Q: The target is a toxin from Mycobacteriales, or possibly one domain of it: MTVSRYTVNITSTARKELAKIVRANAQLGKQLGSAIDALADNPRPHGCKKLQSVEGYRIRVREYRVLYTVSDAAITVQVFRVSKRGAAY

The starting design is a nanobody: EVQLLESGGGEVQPGGSLRLSCAASGFTFDDDFSSWYRQAPGKQREWVSVIDSGRITNYAESVKGRFTISRDNAKNTLYLQMSSLRAEDTAVYYCVRYGFKDIGPRFQWLEYWGQGTLVTVKP

Predicted structure:
Amino acid sequence: MTVSRYTVNITSTARKELAKIVRANAQLGKQLGSAIDALADNPRPHGCKKLQSVEGYRIRVREYRVLYTVSDAAITVQVFRVSKRGAAY
Amino acid sequence: EVQLLESGGGEVQPGGSLRLSCAASGFTFDDDFSSWYRQAPGKQREWVSVIDSGRITNYAESVKGRFTISRDNAKNTLYLQMSSLRAEDTAVYYCVRYGFKDIGPRFQWLEYWGQGTLVTVKP
Repeated sequence: MTVSRYTVNITSTARKELAKIVRANAQLGKQLGSAIDALADNPRPHGCKKLQSVEGYRIRVREYRVLYTVSDAAITVQVFRVSKRGAAY
Repeated sequence: EVQLLESGGGEVQPGGSLRLSCAASGFTFDDDFSSWYRQAPGKQREWVSVIDSGRITNYAESVKGRFTISRDNAKNTLYLQMSSLRAEDTAVYYCVRYGFKDIGPRFQWLEYWGQGTLVTVKP
């Protein structure tokens, strides 16, 4: 059985959040982007947790969370938030 | 292929000004960032300033108020206007263009570096 690589989509909201991080800290932005890209190979990596109040999962990269959904039927990951843990807006 | 070529470096007296340019050619990113970095002899490379495609900027504390980053999208050129130069600003200055590739099955970080241009602030 061959495991297909998932397509990773990123919402406009998450892209804006990631851009703000890259602008402030390019290395951190790179780390976040690498973690997002790795979801294509394994959408449920070790350390991911299922979200309780909404559908989806989160992974952590330093002080940030990446929130995403997985459709195994569509072989798609959608990243919908990239935010600092515990940060107020 | 992306190529970056810096120019405008040289020798200057303390308190003087220089304008660095970085001409880019080749592939453009969907969401791009352009930065200046510098490396003094015997020191680690340090970030100086960044500008994004929407012209939002940020600066290292050591250069705020003295350096201004800008871009001219029609000329595909990045600039660094440096003023009130000090001896500690002596370094090789690099332009860097980077961002995420938006297309297809990968979401990848790509970055390209210029060769650098030397700025020497004479003591």

How does it sit on the toxin?

A: All structures and binding effects here are computed rather than measured, so they may be mistaken. Numbering runs sequentially along each chain, without an antibody scheme.

The nanobody lies mostly against helices. In its CDR1 loop, Asp31 forms a salt bridge with target Arg15, and Phe33 rests on target Ala19, Val22 and Arg23. In CDR2, Val50 and Ile56 lie against that same Arg23 while Asp52 pairs with its charge. CDR3 spreads Tyr98, Phe100, Phe107 and Trp109 over a largely nonpolar surface around target Leu18, Val22 and Gly33. Its Asp102 and Arg106 form salt bridges with target Arg15 and Asp37, respectively.

Q: Take that as the current lead, with each design made from the best so far. Does changing binder glutamate 111 to tyrosine hurt binding?

A: Yes, it is predicted to hurt badly. Glu111 only grazes target Lys30, yet with tyrosine the binder cannot be placed reliably. A negative charge near that lysine may matter more than the light contact suggests.

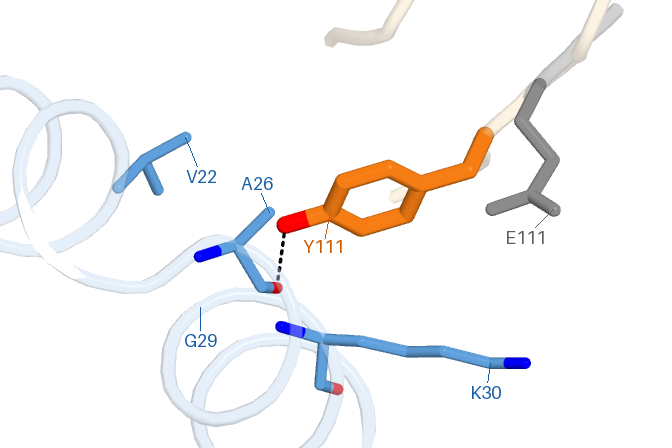
Glutamate 111 to tyrosine near target Ala26 and Lys30, with the old side chain gray, the new one orange and target residues blue. The close-ups each come from a single predicted structure, whose polar contacts are dashed; the discussion ignores those that don't recur across predictions.

Q: After isoleucine 56 to glycine and tryptophan 109 to phenylalanine, does the nanobody bind more or less avidly?

A: Far less avidly, by prediction, with no dependable bound structure. Ile56 lies against target Arg23, and Trp109 against target Val22 and Lys30. Both changes remove packing surface, and either could be responsible.

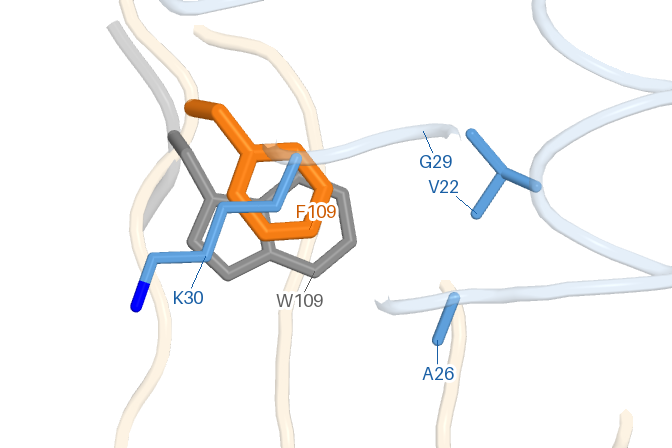
Tryptophan 109 to phenylalanine near target Val22, Ala26 and Lys30.

Q: Is the design with phenylalanine 107 to leucine and tryptophan 109 to phenylalanine a stronger binder than the current lead, or a weaker one?

A: A much weaker one in the model, and its placement is uncertain. Phe107 nestles among target Ile10, Leu18, Gly33 and Ile36. Leucine may fill that space poorly, but its effect cannot be separated from the tryptophan's loss.

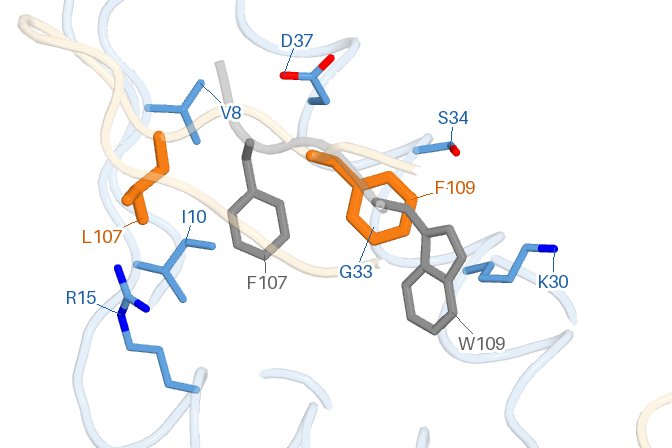
Phenylalanine 107 to leucine and tryptophan 109 to phenylalanine near target Ile10, Lys30 and Gly33.

Q: Does phenylalanine 33 to aspartate, with phenylalanine 100 to histidine, hurt binding?

A: Yes, predicted binding falls sharply, and no clear pose emerges. Phe33 covers target Ala19, Val22 and Arg23, while Phe100 covers target Leu18 and Gly33. Both replacements are more polar and probably costlier to bury.

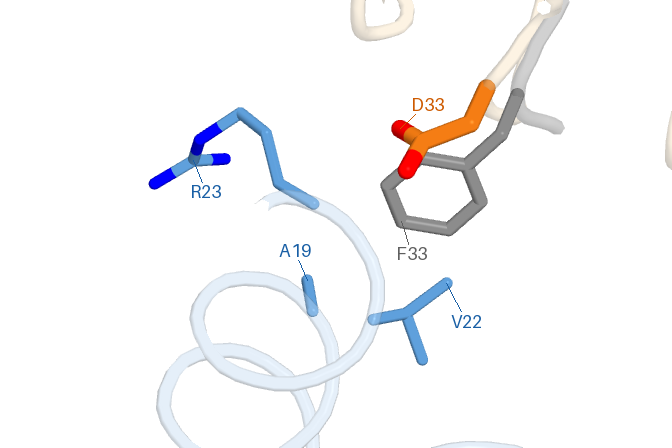
Phenylalanine 33 to aspartate, laid onto the earlier design's pose, near target Ala19, Val22 and Arg23.

Q: After arginine 106 to glutamate, is binding more or less avid?

A: Less avid, the prediction suggests. Arg106 sits near the like charge of target Arg5 but pairs with target Asp37, whereas glutamate finds no lasting partner. The binder shifts: Asp102 loses its salt bridge to target Arg15, and Phe107 leaves target Leu18 and Gly33. The attraction to Asp37 seems to outweigh any repulsion.

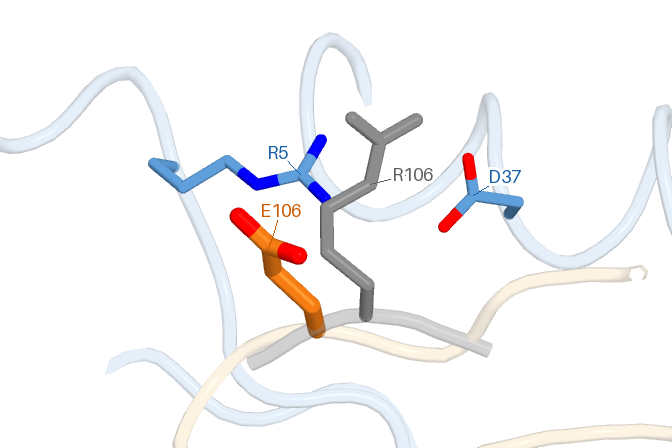
Arginine 106 to glutamate near target Arg5 and Asp37.

Q: Does threonine make a stronger or weaker binder in the change of phenylalanine 100 to threonine?

A: A weaker one, as computed, with no trustworthy pose. The short, polar threonine probably cannot cover target Leu18 and Gly33 as the ring does.

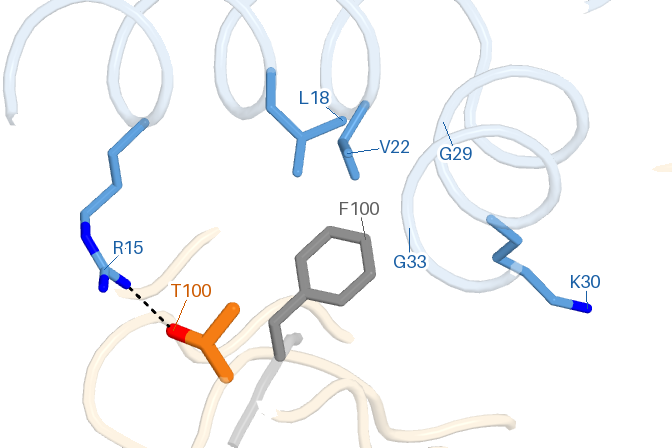
Phenylalanine 100 to threonine near target Leu18, Val22 and Gly33.

Q: Do phenylalanine 33 to alanine and proline 105 to alanine hurt binding?

A: Yes, together they are expected to hurt. Of the ring's contacts, Ala33 keeps only a brush with target Val22. Pro105 skims target Tyr6 and Ala40, whereas Ala105 rests on target Thr7 and makes a backbone hydrogen bond with target Val8. Binder Asp52 also settles against target Arg23. Losing the ring may outweigh these gains, though neither change is isolated.

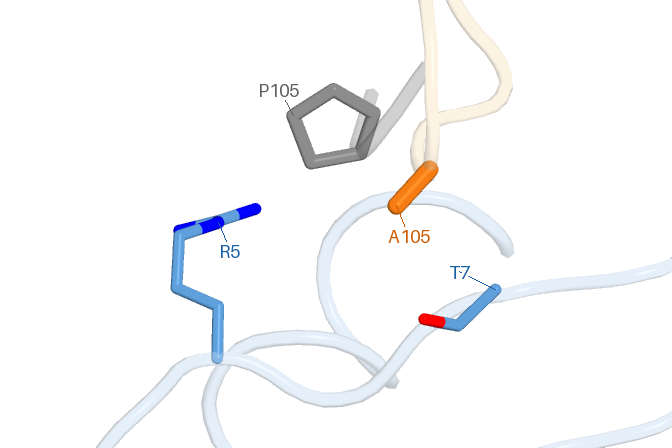
Proline 105 to alanine near target Arg5 and Thr7.

Q: After phenylalanine 100 to histidine alone, does the nanobody bind more or less avidly?

A: Much less avidly, according to the model, which cannot settle on a pose. Histidine keeps a ring, but a smaller, more polar one. Together with the threonine result, this suggests that target Leu18 and Gly33 prefer a broad hydrophobic face.

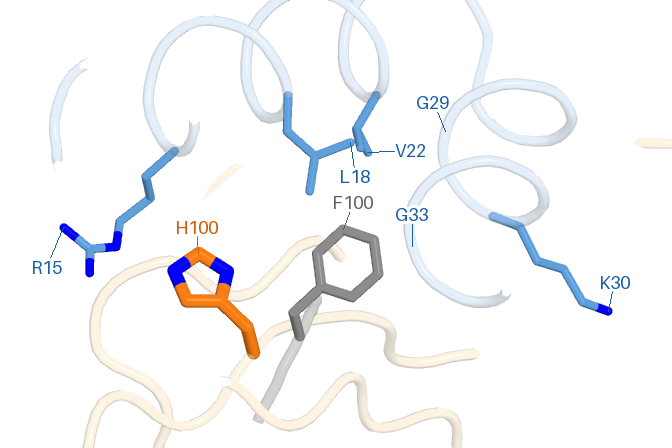
Phenylalanine 100 to histidine near target Leu18, Gly29 and Gly33.

Q: Which describes the tryptophan 109 to isoleucine design: stronger than the current lead, or weaker?

A: Far weaker, by prediction, and its bound position is unresolved. Isoleucine is hydrophobic, but presumably too compact to span target Val22 and Lys30 as the flat tryptophan does.

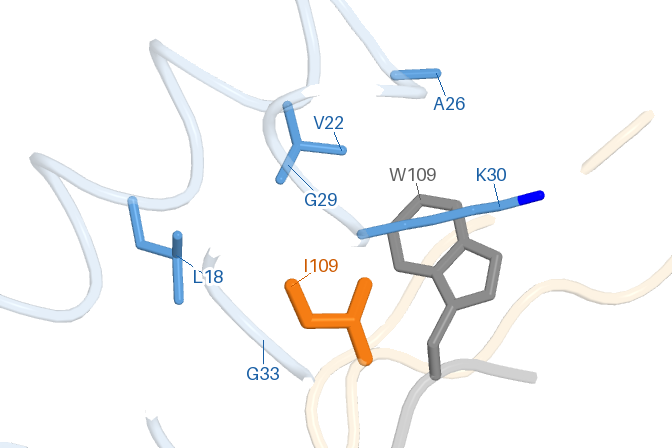
Tryptophan 109 to isoleucine near target Val22, Ala26 and Lys30.

Q: Does tryptophan 109 to tyrosine hurt binding?

A: Yes, the computed loss is large, again without a reliable structure. An aromatic ring alone appears insufficient against target Val22 and Lys30. The site probably needs the breadth of tryptophan's fused rings.

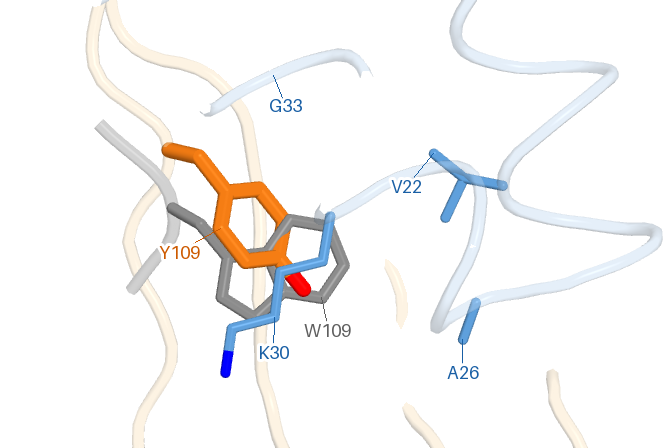
Tryptophan 109 to tyrosine near target Val22, Lys30 and Gly33.

Q: After arginine 106 to threonine, is binding more or less avid?

A: Less avid, as modelled. Threonine gives up the salt bridge to target Asp37 and only brushes target Val8, Asn9 and Arg15. The binder moves, bringing Phe107 onto target Val8 and Asp52 against target Arg23. However, Phe100 leaves target Gly33, Asp102 loses target Arg15, and the Phe107 backbone loses its hydrogen bond to target Asp37. As with glutamate, removing the arginine seems to unseat the loop.

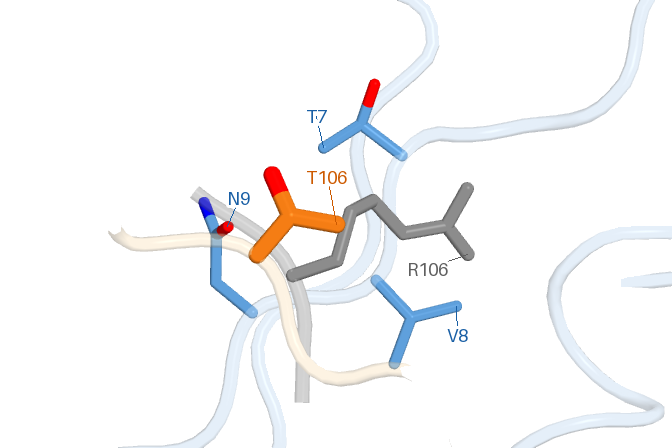
Arginine 106 to threonine, with the old binder laid onto the new pose, near target Thr7, Val8 and Asn9.

Q: Is the glutamine 108 to lysine design stronger or weaker than the current lead?

A: It is predicted to be stronger, and becomes the current lead. Gln108 has no consistent partner, whereas lysine lies against target Asp37 and forms a salt bridge with it. Binder Arg106 also gains packing there. This acidic spot appears to welcome another positive charge.

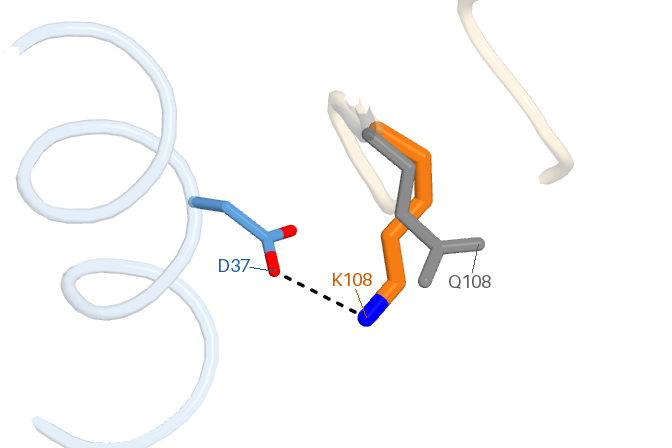
Glutamine 108 to lysine near target Asp37.

Q: Does arginine 106 to isoleucine, with lysine 108 to arginine, hurt binding?

A: Yes, severely in the prediction, leaving no credible pose. In the current lead, Arg106 pairs with target Asp37 and Asp41, and Lys108 with target Asp37. Position 108 stays positive while 106 loses its charge, so isoleucine is the likelier cause, though this pair cannot prove it.

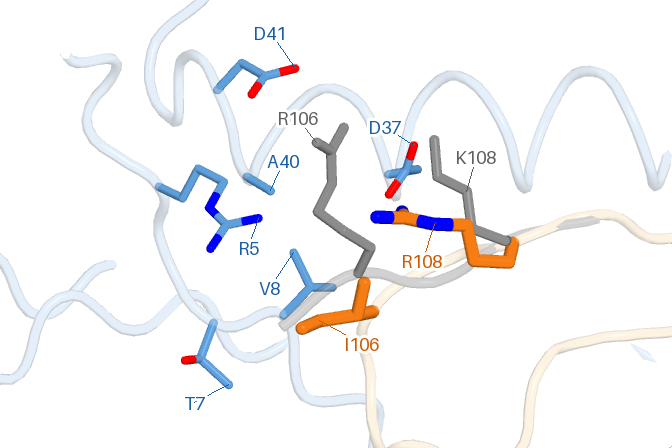
Arginine 106 to isoleucine and lysine 108 to arginine, laid onto the earlier design's pose, near target Asp37, Ala40 and Asp41.

Q: After aspartate 102 to asparagine, does the nanobody bind more or less avidly?

A: Far more avidly, the model suggests, and this becomes the current lead, with Lys108 retained. The salt bridge to target Arg15 gives way to hydrogen bonds with that arginine and the backbone of target Val8. Binder Phe107 also gains contact with that valine. Unlike charged aspartate, asparagine can donate a hydrogen bond as well as accept one, which may suit a spot between an arginine and exposed backbone.

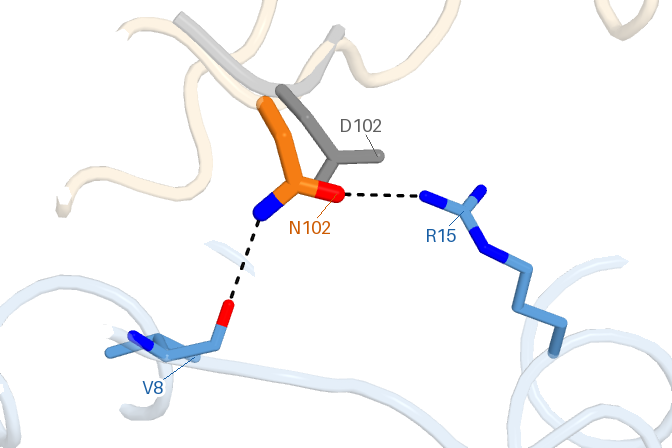
Aspartate 102 to asparagine near target Val8 and Arg15.

Q: Do phenylalanine 33 to tyrosine and phenylalanine 107 to tyrosine give a stronger or weaker binder?

A: A much weaker one, as computed. Tyr33 keeps target Ala19 and Val22 but loses Arg23. Tyr107 keeps target Ile10 but loses Val8, Leu18, Gly33 and Ile36. Binder Asn102 also loses its hydrogen bonds, and Arg106 its bond to the backbone of target Asp37. A hydroxyl may fit poorly in the nonpolar pocket around position 107, although either change could contribute.

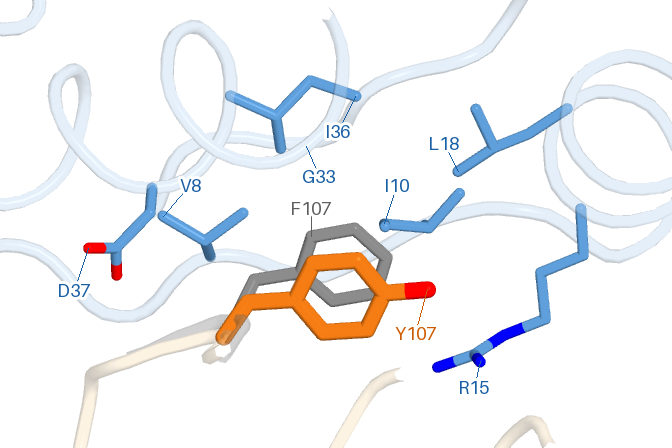
Phenylalanine 107 to tyrosine near target Val8, Ile10, Leu18 and Ile36.

Q: Does proline 105 to asparagine hurt binding?

A: No, predicted binding is essentially unchanged, and proline stays. In the current lead, Pro105 already rests on target Thr7 and bonds backbone to backbone with target Val8. Asparagine keeps both contacts and adds packing and a hydrogen bond at target Tyr6, without evident benefit.

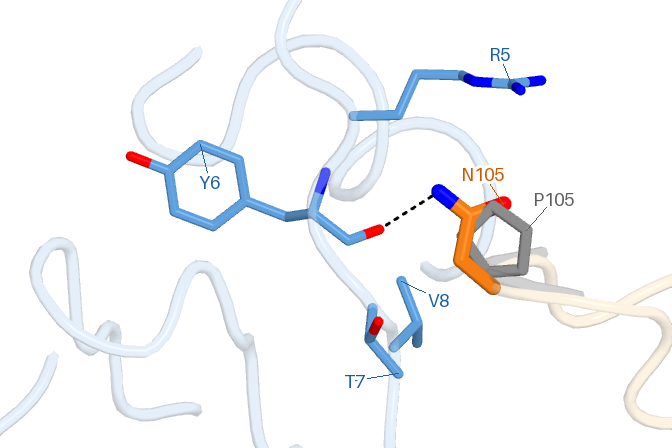
Proline 105 to asparagine near target Tyr6, Thr7 and Val8.

Q: After tyrosine 98 to leucine and phenylalanine 100 to tyrosine, is binding more or less avid?

A: More avid, by prediction, so both changes join the current lead. Tyr98 lies on target Val22 and Ala26, whereas leucine just grazes the alanine. Tyr100 keeps target Leu18, trades Gly33 for Val22, and hydrogen bonds to the backbone of target Gly29. Binder Asn58 gains a bond to the backbone of target Arg23, while Phe33 loses contact with that residue. Tyrosine plausibly preserves the broad ring and adds a polar anchor, but the credit belongs to the pair.

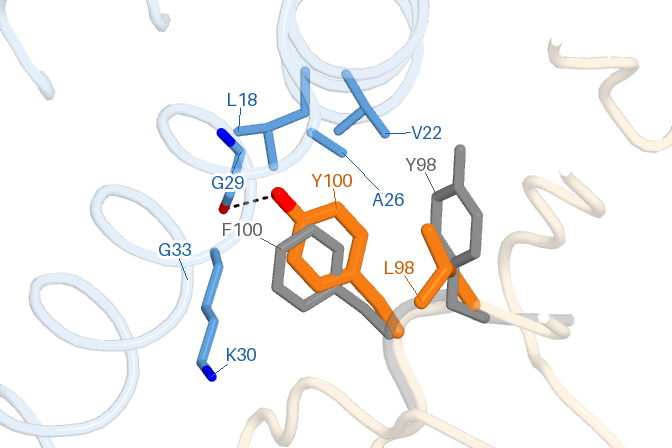
Phenylalanine 100 to tyrosine and tyrosine 98 to leucine near target Leu18, Val22, Ala26 and Gly29.

Q: Is the proline 105 to isoleucine design stronger or weaker than the current lead?

A: Weaker, in the model. Isoleucine keeps proline's contacts with target Thr7 and Val8 and adds packing against target Arg5, so the contacts do not explain the loss.

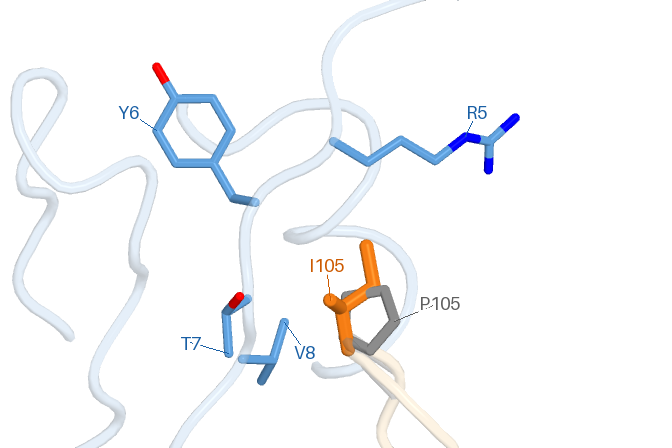
Proline 105 to isoleucine near target Arg5, Thr7 and Val8.

Q: Does aspartate 52 to asparagine hurt binding?

A: Yes, it is expected to hurt greatly, and the pose becomes uncertain. Asp52 lies against target Arg23 and forms a salt bridge with it. Asparagine has nearly the same shape but is neutral, which points to the charge as what matters here.

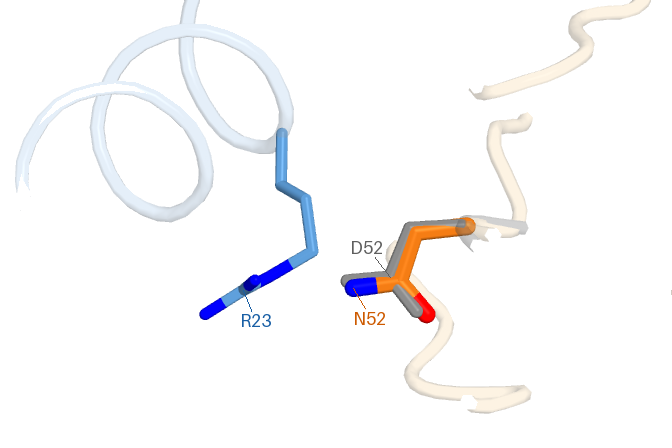
Aspartate 52 to asparagine, laid onto the earlier design's pose, near target Arg23.

Q: Which design comes out best overall?

A: The one combining tyrosine 98 to leucine, phenylalanine 100 to tyrosine, aspartate 102 to asparagine and glutamine 108 to lysine. It is predicted to bind far better than the start, with a confidently modelled interface.

Its sequence is: EVQLLESGGGEVQPGGSLRLSCAASGFTFDDDFSSWYRQAPGKQREWVSVIDSGRITNYAESVKGRFTISRDNAKNTLYLQMSSLRAEDTAVYYCVRLGYKNIGPRFKWLEYWGQGTLVTVKP

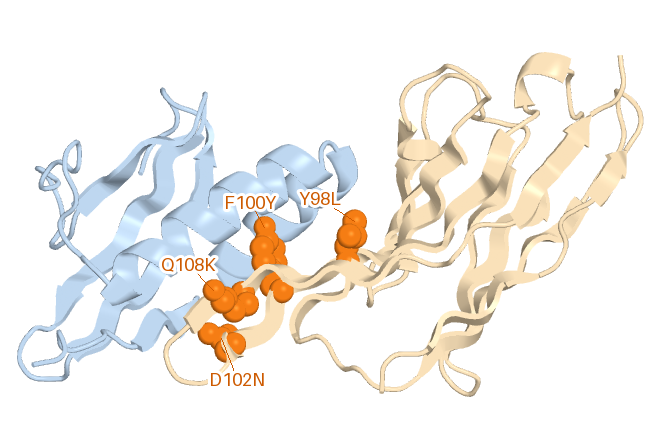
The whole final complex, with the target pale blue, the binder pale orange and side chains that differ from the start as orange spheres.

Q: What does this target want from a binder?

A: The predictions favor large aromatic side chains over the surface around target Leu18 and Val22. On the binder, that means tryptophan at 109 and phenylalanine at 100, or tyrosine there alongside Leu98. Phenylalanine also looks best kept at 33 and 107, though that evidence comes from paired changes.

Around this core, they favor matched charges: Asp52 for target Arg23, Glu111 for target Lys30, and Arg106 and Lys108 for the acidic patch at target Asp37 and Asp41. At binder position 102 they prefer neutral asparagine, which reaches both target Arg15 and the Val8 backbone. The same swap is strongly disfavored at 52, so each salt bridge needs judging in its own setting.

They argue against shrinking the core rings, putting histidine or threonine at 100, or removing the charges at 52, 106 and 111. At 105, proline or asparagine fares better than isoleucine, and extra contacts alone do not improve predicted binding.